Reading a nanobody interface on a Paenibacillus PqqD family protein

The starting design is a nanobody that sits against a largely helical face of a PqqD family protein from an unclassified Paenibacillus, mainly through its CDR2 and CDR3 loops. All structures and outcomes here are model predictions, untested by experiment.

Target, possibly one domain of the protein: MKNKINKHLIVYEEDEEIILLNLVDNKFFALDFISSIFWKQINLEKENKEIVDYISKQFEVTKEQVQKDLEIFLRDLKKSGVIITE

Starting nanobody: QVQLVESGGGLVQAGGSLRLSCAASRRPYRPITFAWFRQAPGKEREFVAKIRWLYKTKTYGDSVKGRFTISRDNAEYLVYLQMDSLKPEDTAVYYCAASNRYSSGIEEEDYDYWGQGTQVTVSS

Predicted structure:
């Protein structure tokens, strides 16, 4: 499953943290270190399975735990209008 | 519902150390992020530290960076705040907080669950 990024975002990155401004509603979504890694994978247009595999390997956590985490992350991005899932 | 209970507060001399604990639900449900905030008399709540439970990545407030360490114990489902080189300015009620939102950062509004607090008093 691929995620579609809202084209009306301003992305500000400083010191491995990212702030997203959604121009549709003028809301901010703050990304700390781990969230920024998830975001960068999404920006590379990776499918969810690819993201899970990458993160599971990098942080030595189970794929099952990462999948649940990614679902919550994506749900939050969708609620904020940052991504659109088909 | 997540239940949070802080412990380990007390009176300590300046330059000393204290460790706070936060006991959270041991049920299958886990928050994504745990944090410590503090509130000195007459002041707003101030962010102290946060930890992502699964990945153990950490963020600290500028005033405590280098002196405080947040950590967790997965087996006991506890979150700790190790406070070293304590100063009178660290005197406050310390609160444990938790969130199931990935946008949880350094603001009070980012956290859904709060403990009742534990008093830390640092004497000069």
């Amino acid at each position: 499953m691929k995620n579609k990024i809202n084209k009306h975002l301003i992305v500000y990155e400083e010191d491995e943290e990212i702030i997203l401004l959604n121009l549709v509603d003028n809301k901010f979504f703050a990304l700390d270190f781990i969230s920024s890694i998830f975001w960068k994978q999404i920006n590379l247009e990776k499918e969810n399975k690819e993201i899970v595999d990458y993160i599971s390997k990098q942080f030595e956590v189970t794929k099952e735990q990462v999948q649940k985490d990614l679902e919550i992350f994506l749900r939050d991005l969708k609620k904020s209008g940052v991504i659109i899932t088909e | 519902q997540v239940q949070l209970v802080e412990s380990g507060g007390g009176l300590v001399q300046a330059g000393g150390s204290l460790r706070l604990s936060c006991a959270a639900s041991r049920r299958p449900y886990r928050p994504i992020t745990f944090a410590w905030f503090r509130q000195a008399p007459g002041k707003e709540r101030e962010f102290v530290a946060k930890i992502r439970w699964l990945y153990k990545t950490k963020t600290y407030g500028d005033s405590v960076k280098g002196r405080f360490t947040i950590s967790r114990d997965n087996a006991e489902y506890l979150v700790y705040l190790q406070m070293d080189s304590l100063k009178p300015e660290d005197t406050a009620v310390y609160y444990c907080a938790a969130s199931n939102r990935y946008s949880s950062g350094i603001e009070e509004e980012d956290y859904d669950y709060w403990g009742q607090g534990t008093q830390v008093t640092v004497s000069s």

Numbering is sequential along each chain, and every swap is in the binder. In CDR2, Lys50 and Arg52 form salt bridges with target Asp32, Leu54 lies against target Val61, Gln65 and Asp69, and Thr57 meets target Phe33. Binder Tyr55 rests among target Ile34, Phe38, Ile55 and Phe59 and hydrogen-bonds to Asp69. In CDR3, Tyr102 meets target Asp69, Phe73 and Asp76, and Ser103 touches target Phe29. CDR1 adds Ile32 against target Ile72.

The Arg52→Tyr + Leu54→Ala mutant is built from this start, our initial working design, and is predicted to be the weaker binder. It has no reliable placement. Tyrosine cannot keep arginine's salt bridge to target Asp32, and alanine has less reach than leucine, so either may matter.

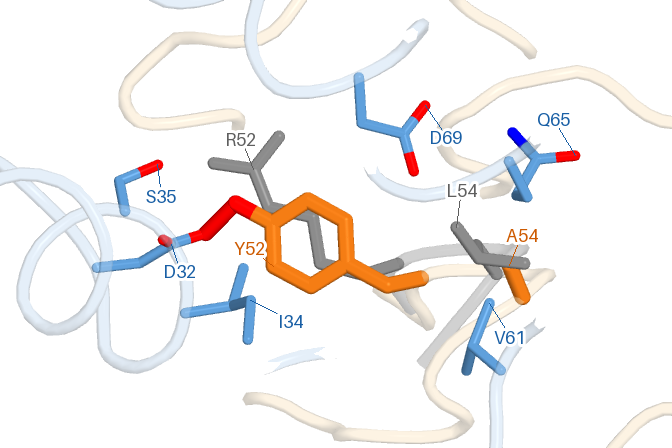
Arg52→Tyr + Leu54→Ala near target Asp32, Ser35, Val61 and Gln65, with old side chains gray, new ones orange and target residues blue. Here and below, any dashes link polar atoms that lie close in one sampled model; only those that persist from model to model count as bonds in the text.

Arg52→Trp + Leu54→Val + Thr57→Val + Tyr102→Phe is expected to leave the nanobody better able to bind. Trp52 trades the salt bridge for a hydrogen bond to target Asp32, Val54 loses target Asp69, and Val57 adds target Ile34. Phe102 gives up the hydroxyl's bond to target Asp69 but gains packing on Ile34, Ser35 and Phe38. Nonpolar groups plausibly suit this greasy surface, though no swap can be credited alone. This becomes the working design.

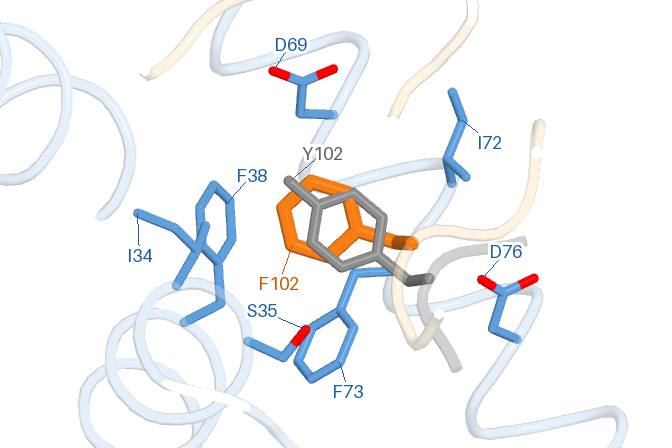
Tyr102→Phe among target Ile34, Phe38, Asp69 and Phe73.

Asn100→Asp + Ser103→Ile computes as tighter binding. Position 100 only grazes target Ile72 and Arg75, before and after. Ile103 leaves target Phe29 for Leu31, Phe73, Asp76 and Leu77, with a backbone hydrogen bond to Asp76. Covering that mostly hydrophobic patch is the likelier explanation, and both swaps join the working design.

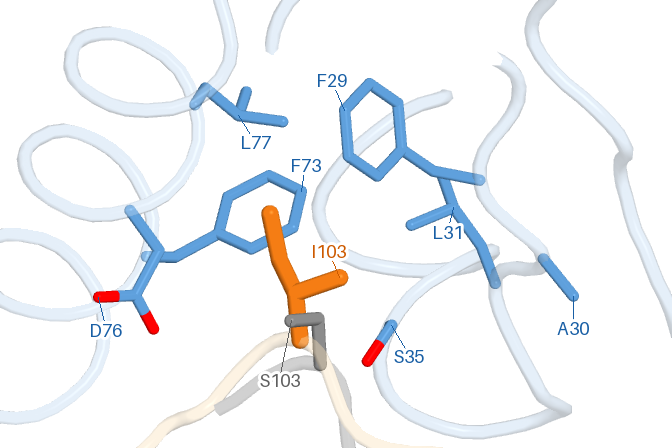
Ser103→Ile near target Leu31, Phe73, Asp76 and Leu77.

With Tyr55→Glu + Arg101→Lys, the modelled interaction is badly undermined. No dependable pose emerges. Arg101 only brushed target Asp76, whereas glutamate at 55 would bring negative charge among hydrophobic residues and beside target Asp69.

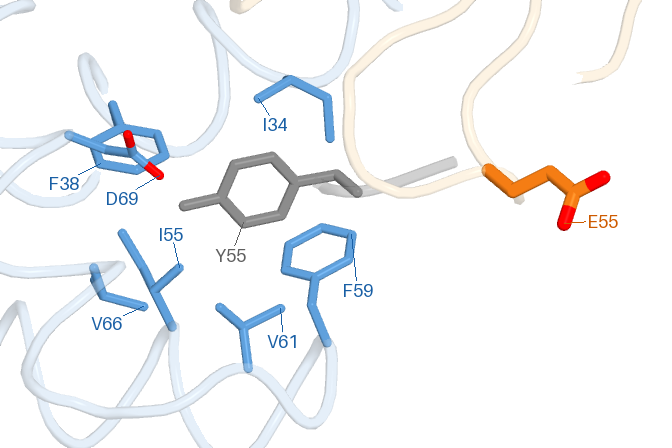
Tyr55→Glu laid onto the earlier pose, near target Ile34, Phe38, Phe59 and Asp69.

I read Tyr29→His + Phe102→Tyr as a large predicted loss for binding. Binder Tyr29 had no steady contact, so suspicion falls on the hydroxyl restored at 102, but the docking is too uncertain to check.

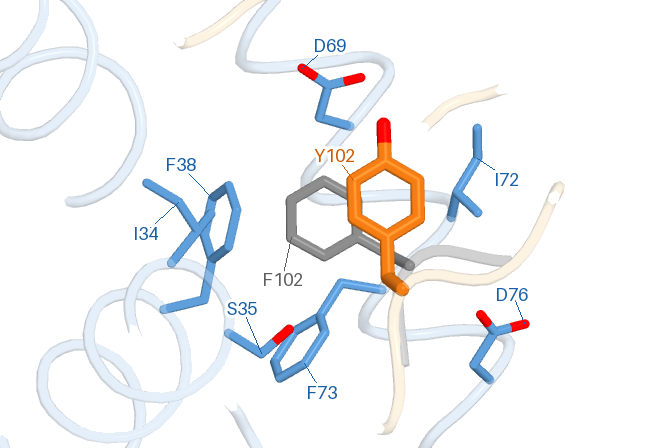
Phe102→Tyr near target Ile34, Phe38, Asp69 and Phe73.

Built from the working design, Phe102→Tyr + Ile103→Ser is predicted to be a much weaker binder. Tyr102 regains its hydrogen bond to target Asp69 but leaves Ile34 and Phe38, while Ser103 merely skims target Ala30. The new bond apparently cannot repay the lost packing.

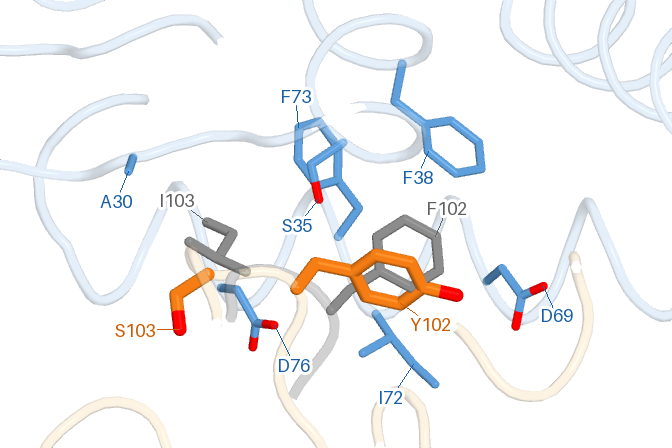
Phe102→Tyr + Ile103→Ser near target Ala30, Phe38, Asp69 and Phe73.

Tyr55→Leu + Val57→Arg + Arg101→Asn + Ile103→Tyr is expected to leave the nanobody far less able to bind. Leucine cannot hydrogen-bond to target Asp69, and arginine puts charge where valine met target Phe33 and Ile34. With no settled pose, blame cannot be divided.

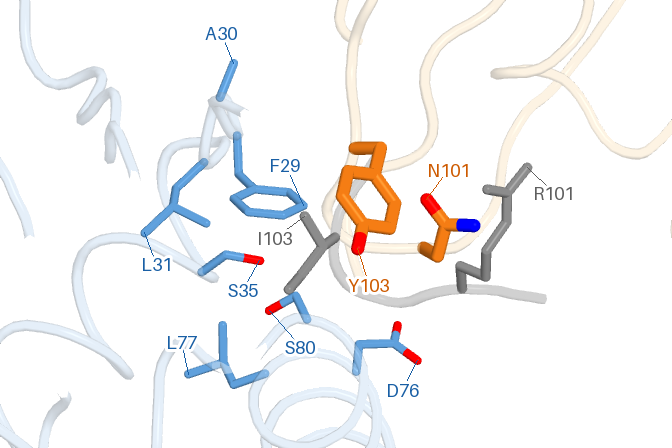
Ile103→Tyr + Arg101→Asn near target Leu31, Asp76 and Leu77.

For Tyr55→Arg + Ile103→Arg, the computed result is much weaker binding. The model cannot place this mutant convincingly. Both old side chains lay on largely hydrophobic patches, where burying charge is probably costly despite nearby target Asp69 and Asp76.

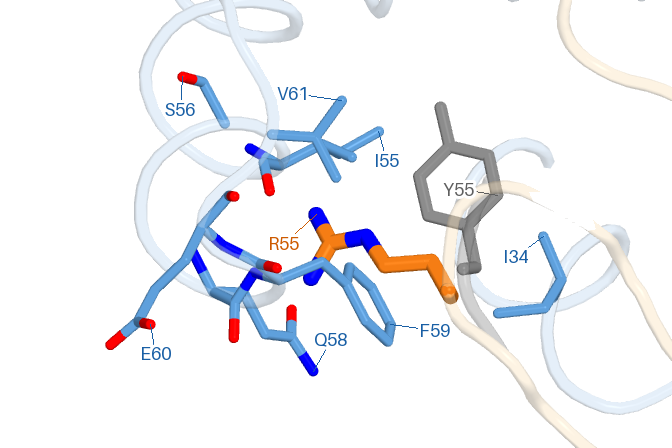
Tyr55→Arg laid onto the earlier pose, near target Ile34, Ile55, Phe59 and Val61.

Phe102→Trp + Ile103→Phe sharply undermines the predicted interaction. Trp102 keeps phenylalanine's contacts, but Phe103 loses target Phe73 and the backbone bond to Asp76. Two larger neighbors may crowd the loop, so hydrophobicity alone seems insufficient.

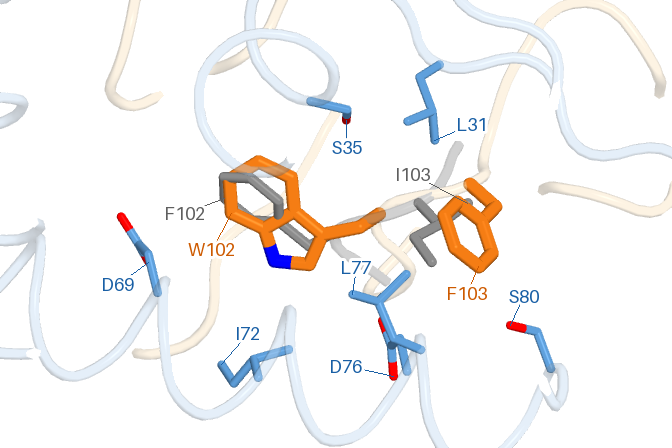
Phe102→Trp + Ile103→Phe near target Leu31, Asp69, Asp76 and Leu77.

Arg101→Asn + Phe102→His looks to me like a major loss in modelled binding. Its position on the target is unresolved. Histidine keeps a ring but is smaller and more polar, probably a poor match for target Ile34, Phe38 and Phe73.

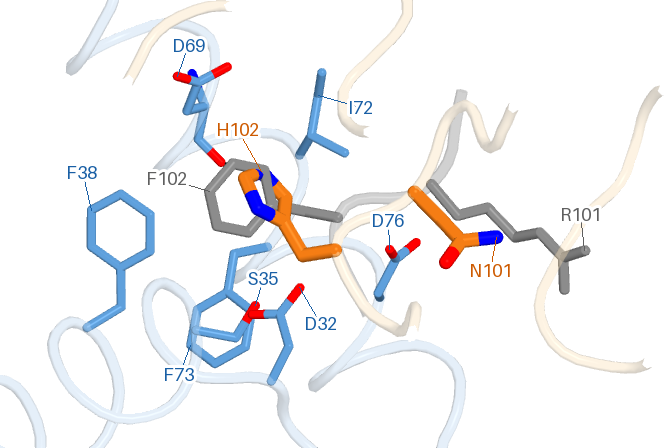
Phe102→His + Arg101→Asn near target Phe38, Phe73 and Asp76.

The Val54→Ser + Phe102→Tyr mutant of the working design is predicted to bind far more weakly. Ser54 only grazes target Val61 and Gln65, where valine packed. Tyr102 again exchanges target Ile34 and Phe38 for a bond to Asp69. The disturbance spreads: binder Tyr55 loses target Phe38, and binder Ile103 loses target Phe73 and its bond to Asp76.

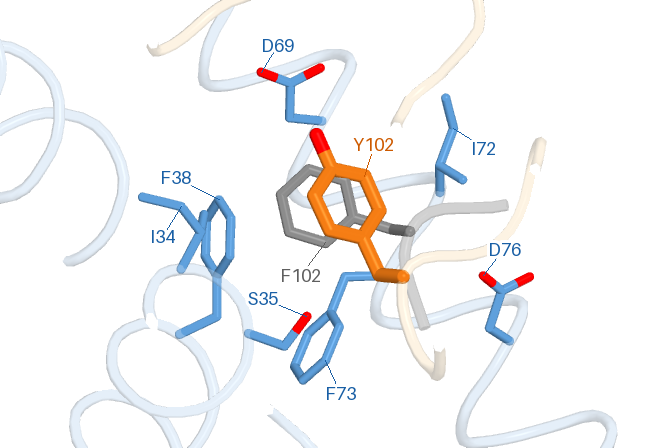
Phe102→Tyr beside target Ile34, Phe38, Asp69 and Phe73.

Phe102→Trp + Ile103→Ser is expected to make the nanobody much less able to bind. Trp102 retains the packing but drops the backbone bond to target Ser35. Ser103 leaves the patch around target Leu31 for Phe29. Since both tryptophan mutants also replace Ile103, tryptophan's own effect remains unclear.

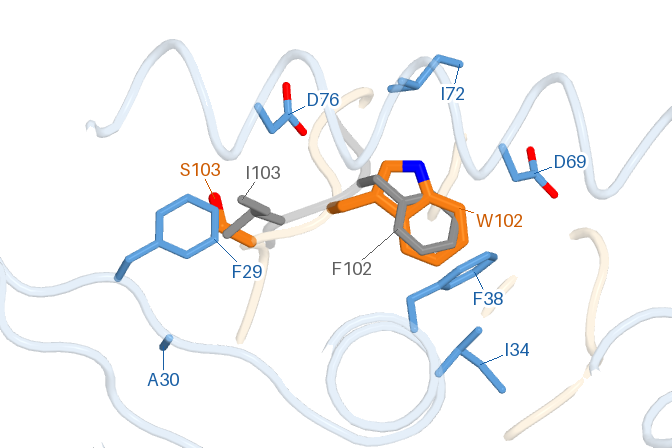
Phe102→Trp + Ile103→Ser near target Phe29, Ile34, Phe38 and Asp76.

The calculation for Phe102→Asn + Ser104→His gives far weaker binding, with no trustworthy pose. A small amide probably cannot replace the ring between target Phe38 and Phe73. Histidine also adds bulk where serine hardly touched target Ala30 and Asp32.

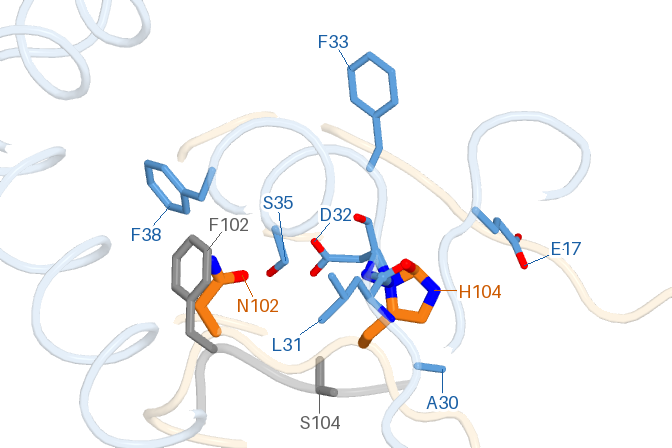
Phe102→Asn + Ser104→His near target Ala30, Asp32 and Phe38.

With Ile32→Tyr + Phe102→Tyr, the predicted interaction suffers severely. The docking is indeterminate. Binder Ile32 and Phe102 both lay against target Ile72, so enlarging both may disturb a shared surface.

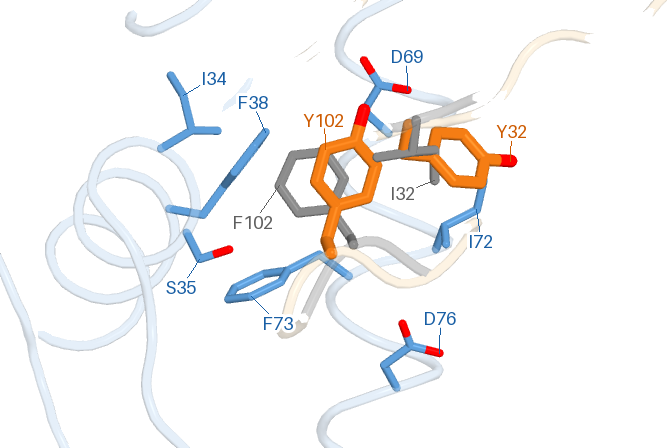
Phe102→Tyr + Ile32→Tyr near target Phe38, Asp69, Ile72 and Phe73.

I take Tyr55→Gly + Ser104→Asn as a heavy loss in computed binding. No clear arrangement results. Glycine removes both the ring that met target Ile34, Phe38, Phe59 and Val61 and the hydroxyl bonded to Asp69, probably outweighing the peripheral change at 104.

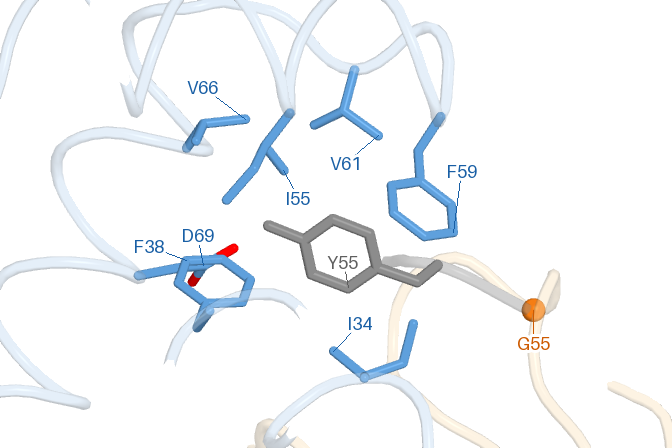
Tyr55→Gly laid onto the earlier pose, near target Ile34, Phe38, Phe59 and Asp69.

Made from the working design, Trp52→Phe + Tyr55→Ile + Asp100→Thr + Phe102→Met is modelled as a far weaker binder. It lacks a credible pose. The side chains at 52 and 55 can no longer hydrogen-bond to target Asp32 and Asp69, and 55 and 102 lose their rings. Any of these could contribute.

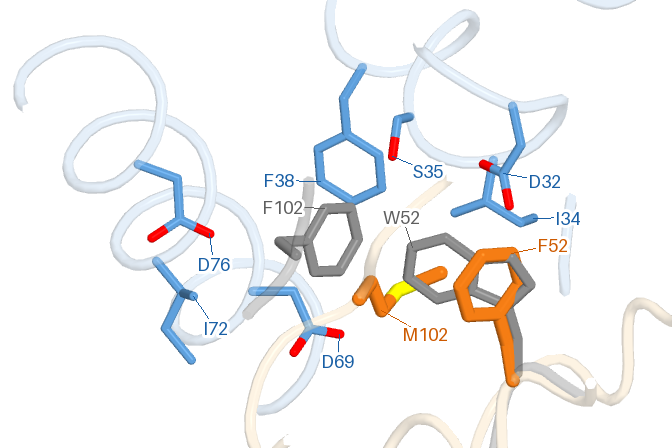
Phe102→Met + Trp52→Phe laid onto the earlier pose, near target Asp32, Ile34 and Phe38.

Trp52→Tyr + Val54→Ala + Ile103→Pro + Ser104→Tyr is predicted to leave the nanobody far less able to bind. Tyr52 preserves tryptophan's contacts, while Ala54 loses target Val61. Pro103 gains a backbone bond to target Ser35 but loses isoleucine's packing and its bond to Asp76; proline has no backbone NH to donate. Tyr104 reaches target Leu31 and Asp76, apparently without compensating.

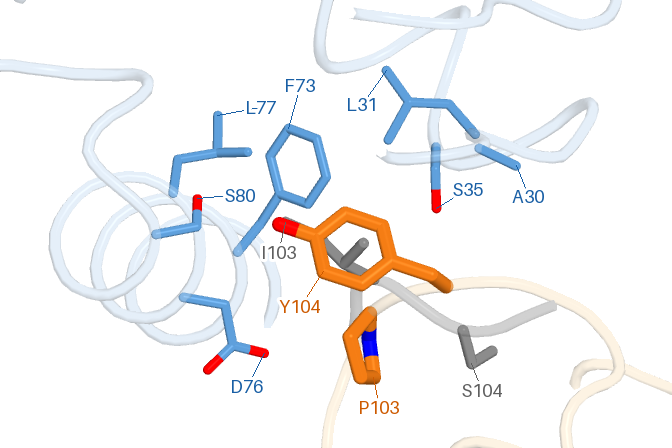
Ile103→Pro + Ser104→Tyr near target Leu31, Ser35, Phe73 and Asp76.

Trp52→Arg + Ser104→Ala computes as tighter binding. Arg52 restores the salt bridge to target Asp32 and the hydrogen bond to Ser35 while still packing on Ile34. Ala104 makes no steady contact, and binder Ile103 loses target Leu77. Charge pairing is the natural inference, suggesting that the earlier gain came despite Trp52, though alanine may contribute. Both swaps enter the working design.

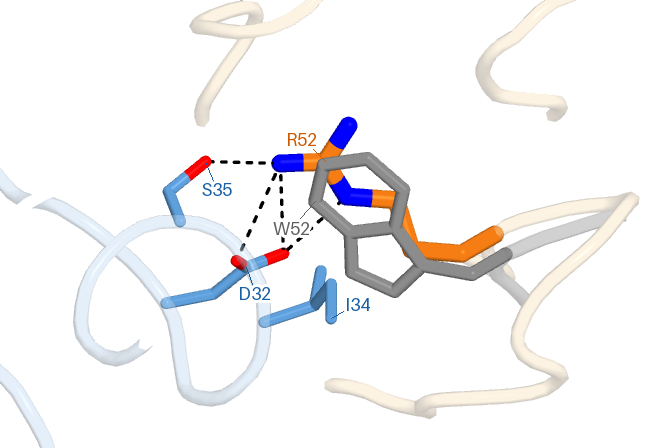
Trp52→Arg beside target Asp32, Ile34 and Ser35.

Tyr55→Phe + Phe102→Gly greatly undermines the modelled interaction. No pose stands out. Position 55 loses the hydroxyl bonded to target Asp69 and 102 loses its whole side chain, so the hydroxyl's worth cannot be judged separately.

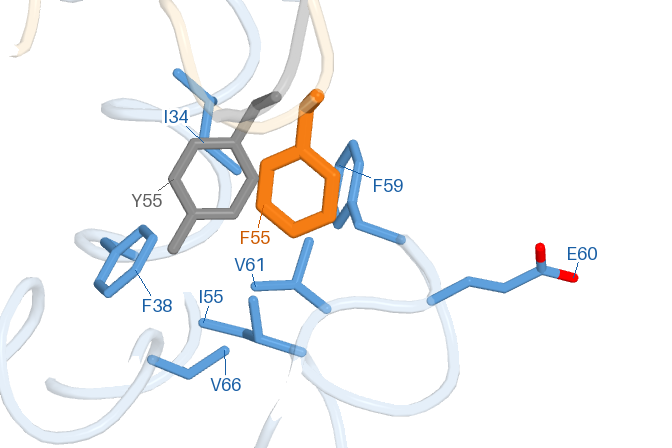
Tyr55→Phe laid onto the earlier pose, near target Ile34, Phe38, Phe59 and Val61.

The best design overall carries Leu54→Val + Thr57→Val + Asn100→Asp + Tyr102→Phe + Ser103→Ile + Ser104→Ala, with Arg52 back in place. It is predicted to bind far better than the start, with moderate confidence in its interface.

Final nanobody: QVQLVESGGGLVQAGGSLRLSCAASRRPYRPITFAWFRQAPGKEREFVAKIRWVYKVKTYGDSVKGRFTISRDNAEYLVYLQMDSLKPEDTAVYYCAASDRFIAGIEEEDYDYWGQGTQVTVSS

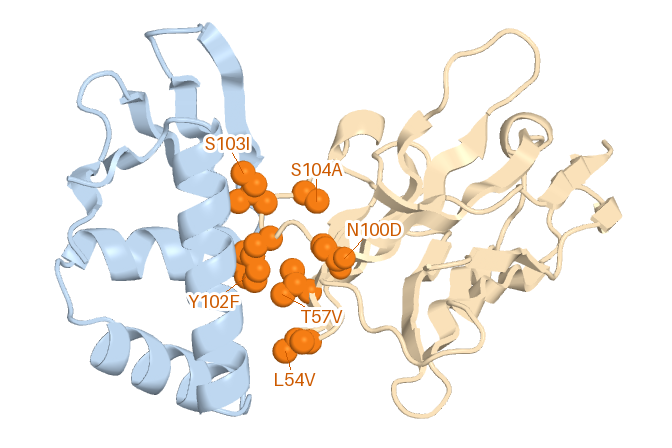
The whole final complex, target pale blue and binder pale orange, with side chains that differ from the start as orange spheres.

The predictions favor a binder that covers this target's hydrophobic face with well-fitted side chains. Binder positions 55, 102 and 103 appear to carry the interface: tyrosine at 55 to meet target Ile34, Phe38, Phe59 and Val61 while bonding to Asp69; phenylalanine at 102 to span target Ile34, Phe38 and Phe73; and isoleucine at 103 against target Leu31 and Phe73. The backbone at 102 and 103 bonds to target Asp76. Around this core, they favor Lys50 and Arg52 paired with target Asp32, compact nonpolar residues at 32, 54 and 57, and a small one at 104.

They disfavor charge at 55 or 103, polar groups at 102, extra bulk across 102 and 103, and shrinking any of those three core side chains. Because every mutant combines swaps, these preferences are inferences, best supported where the same pattern recurs.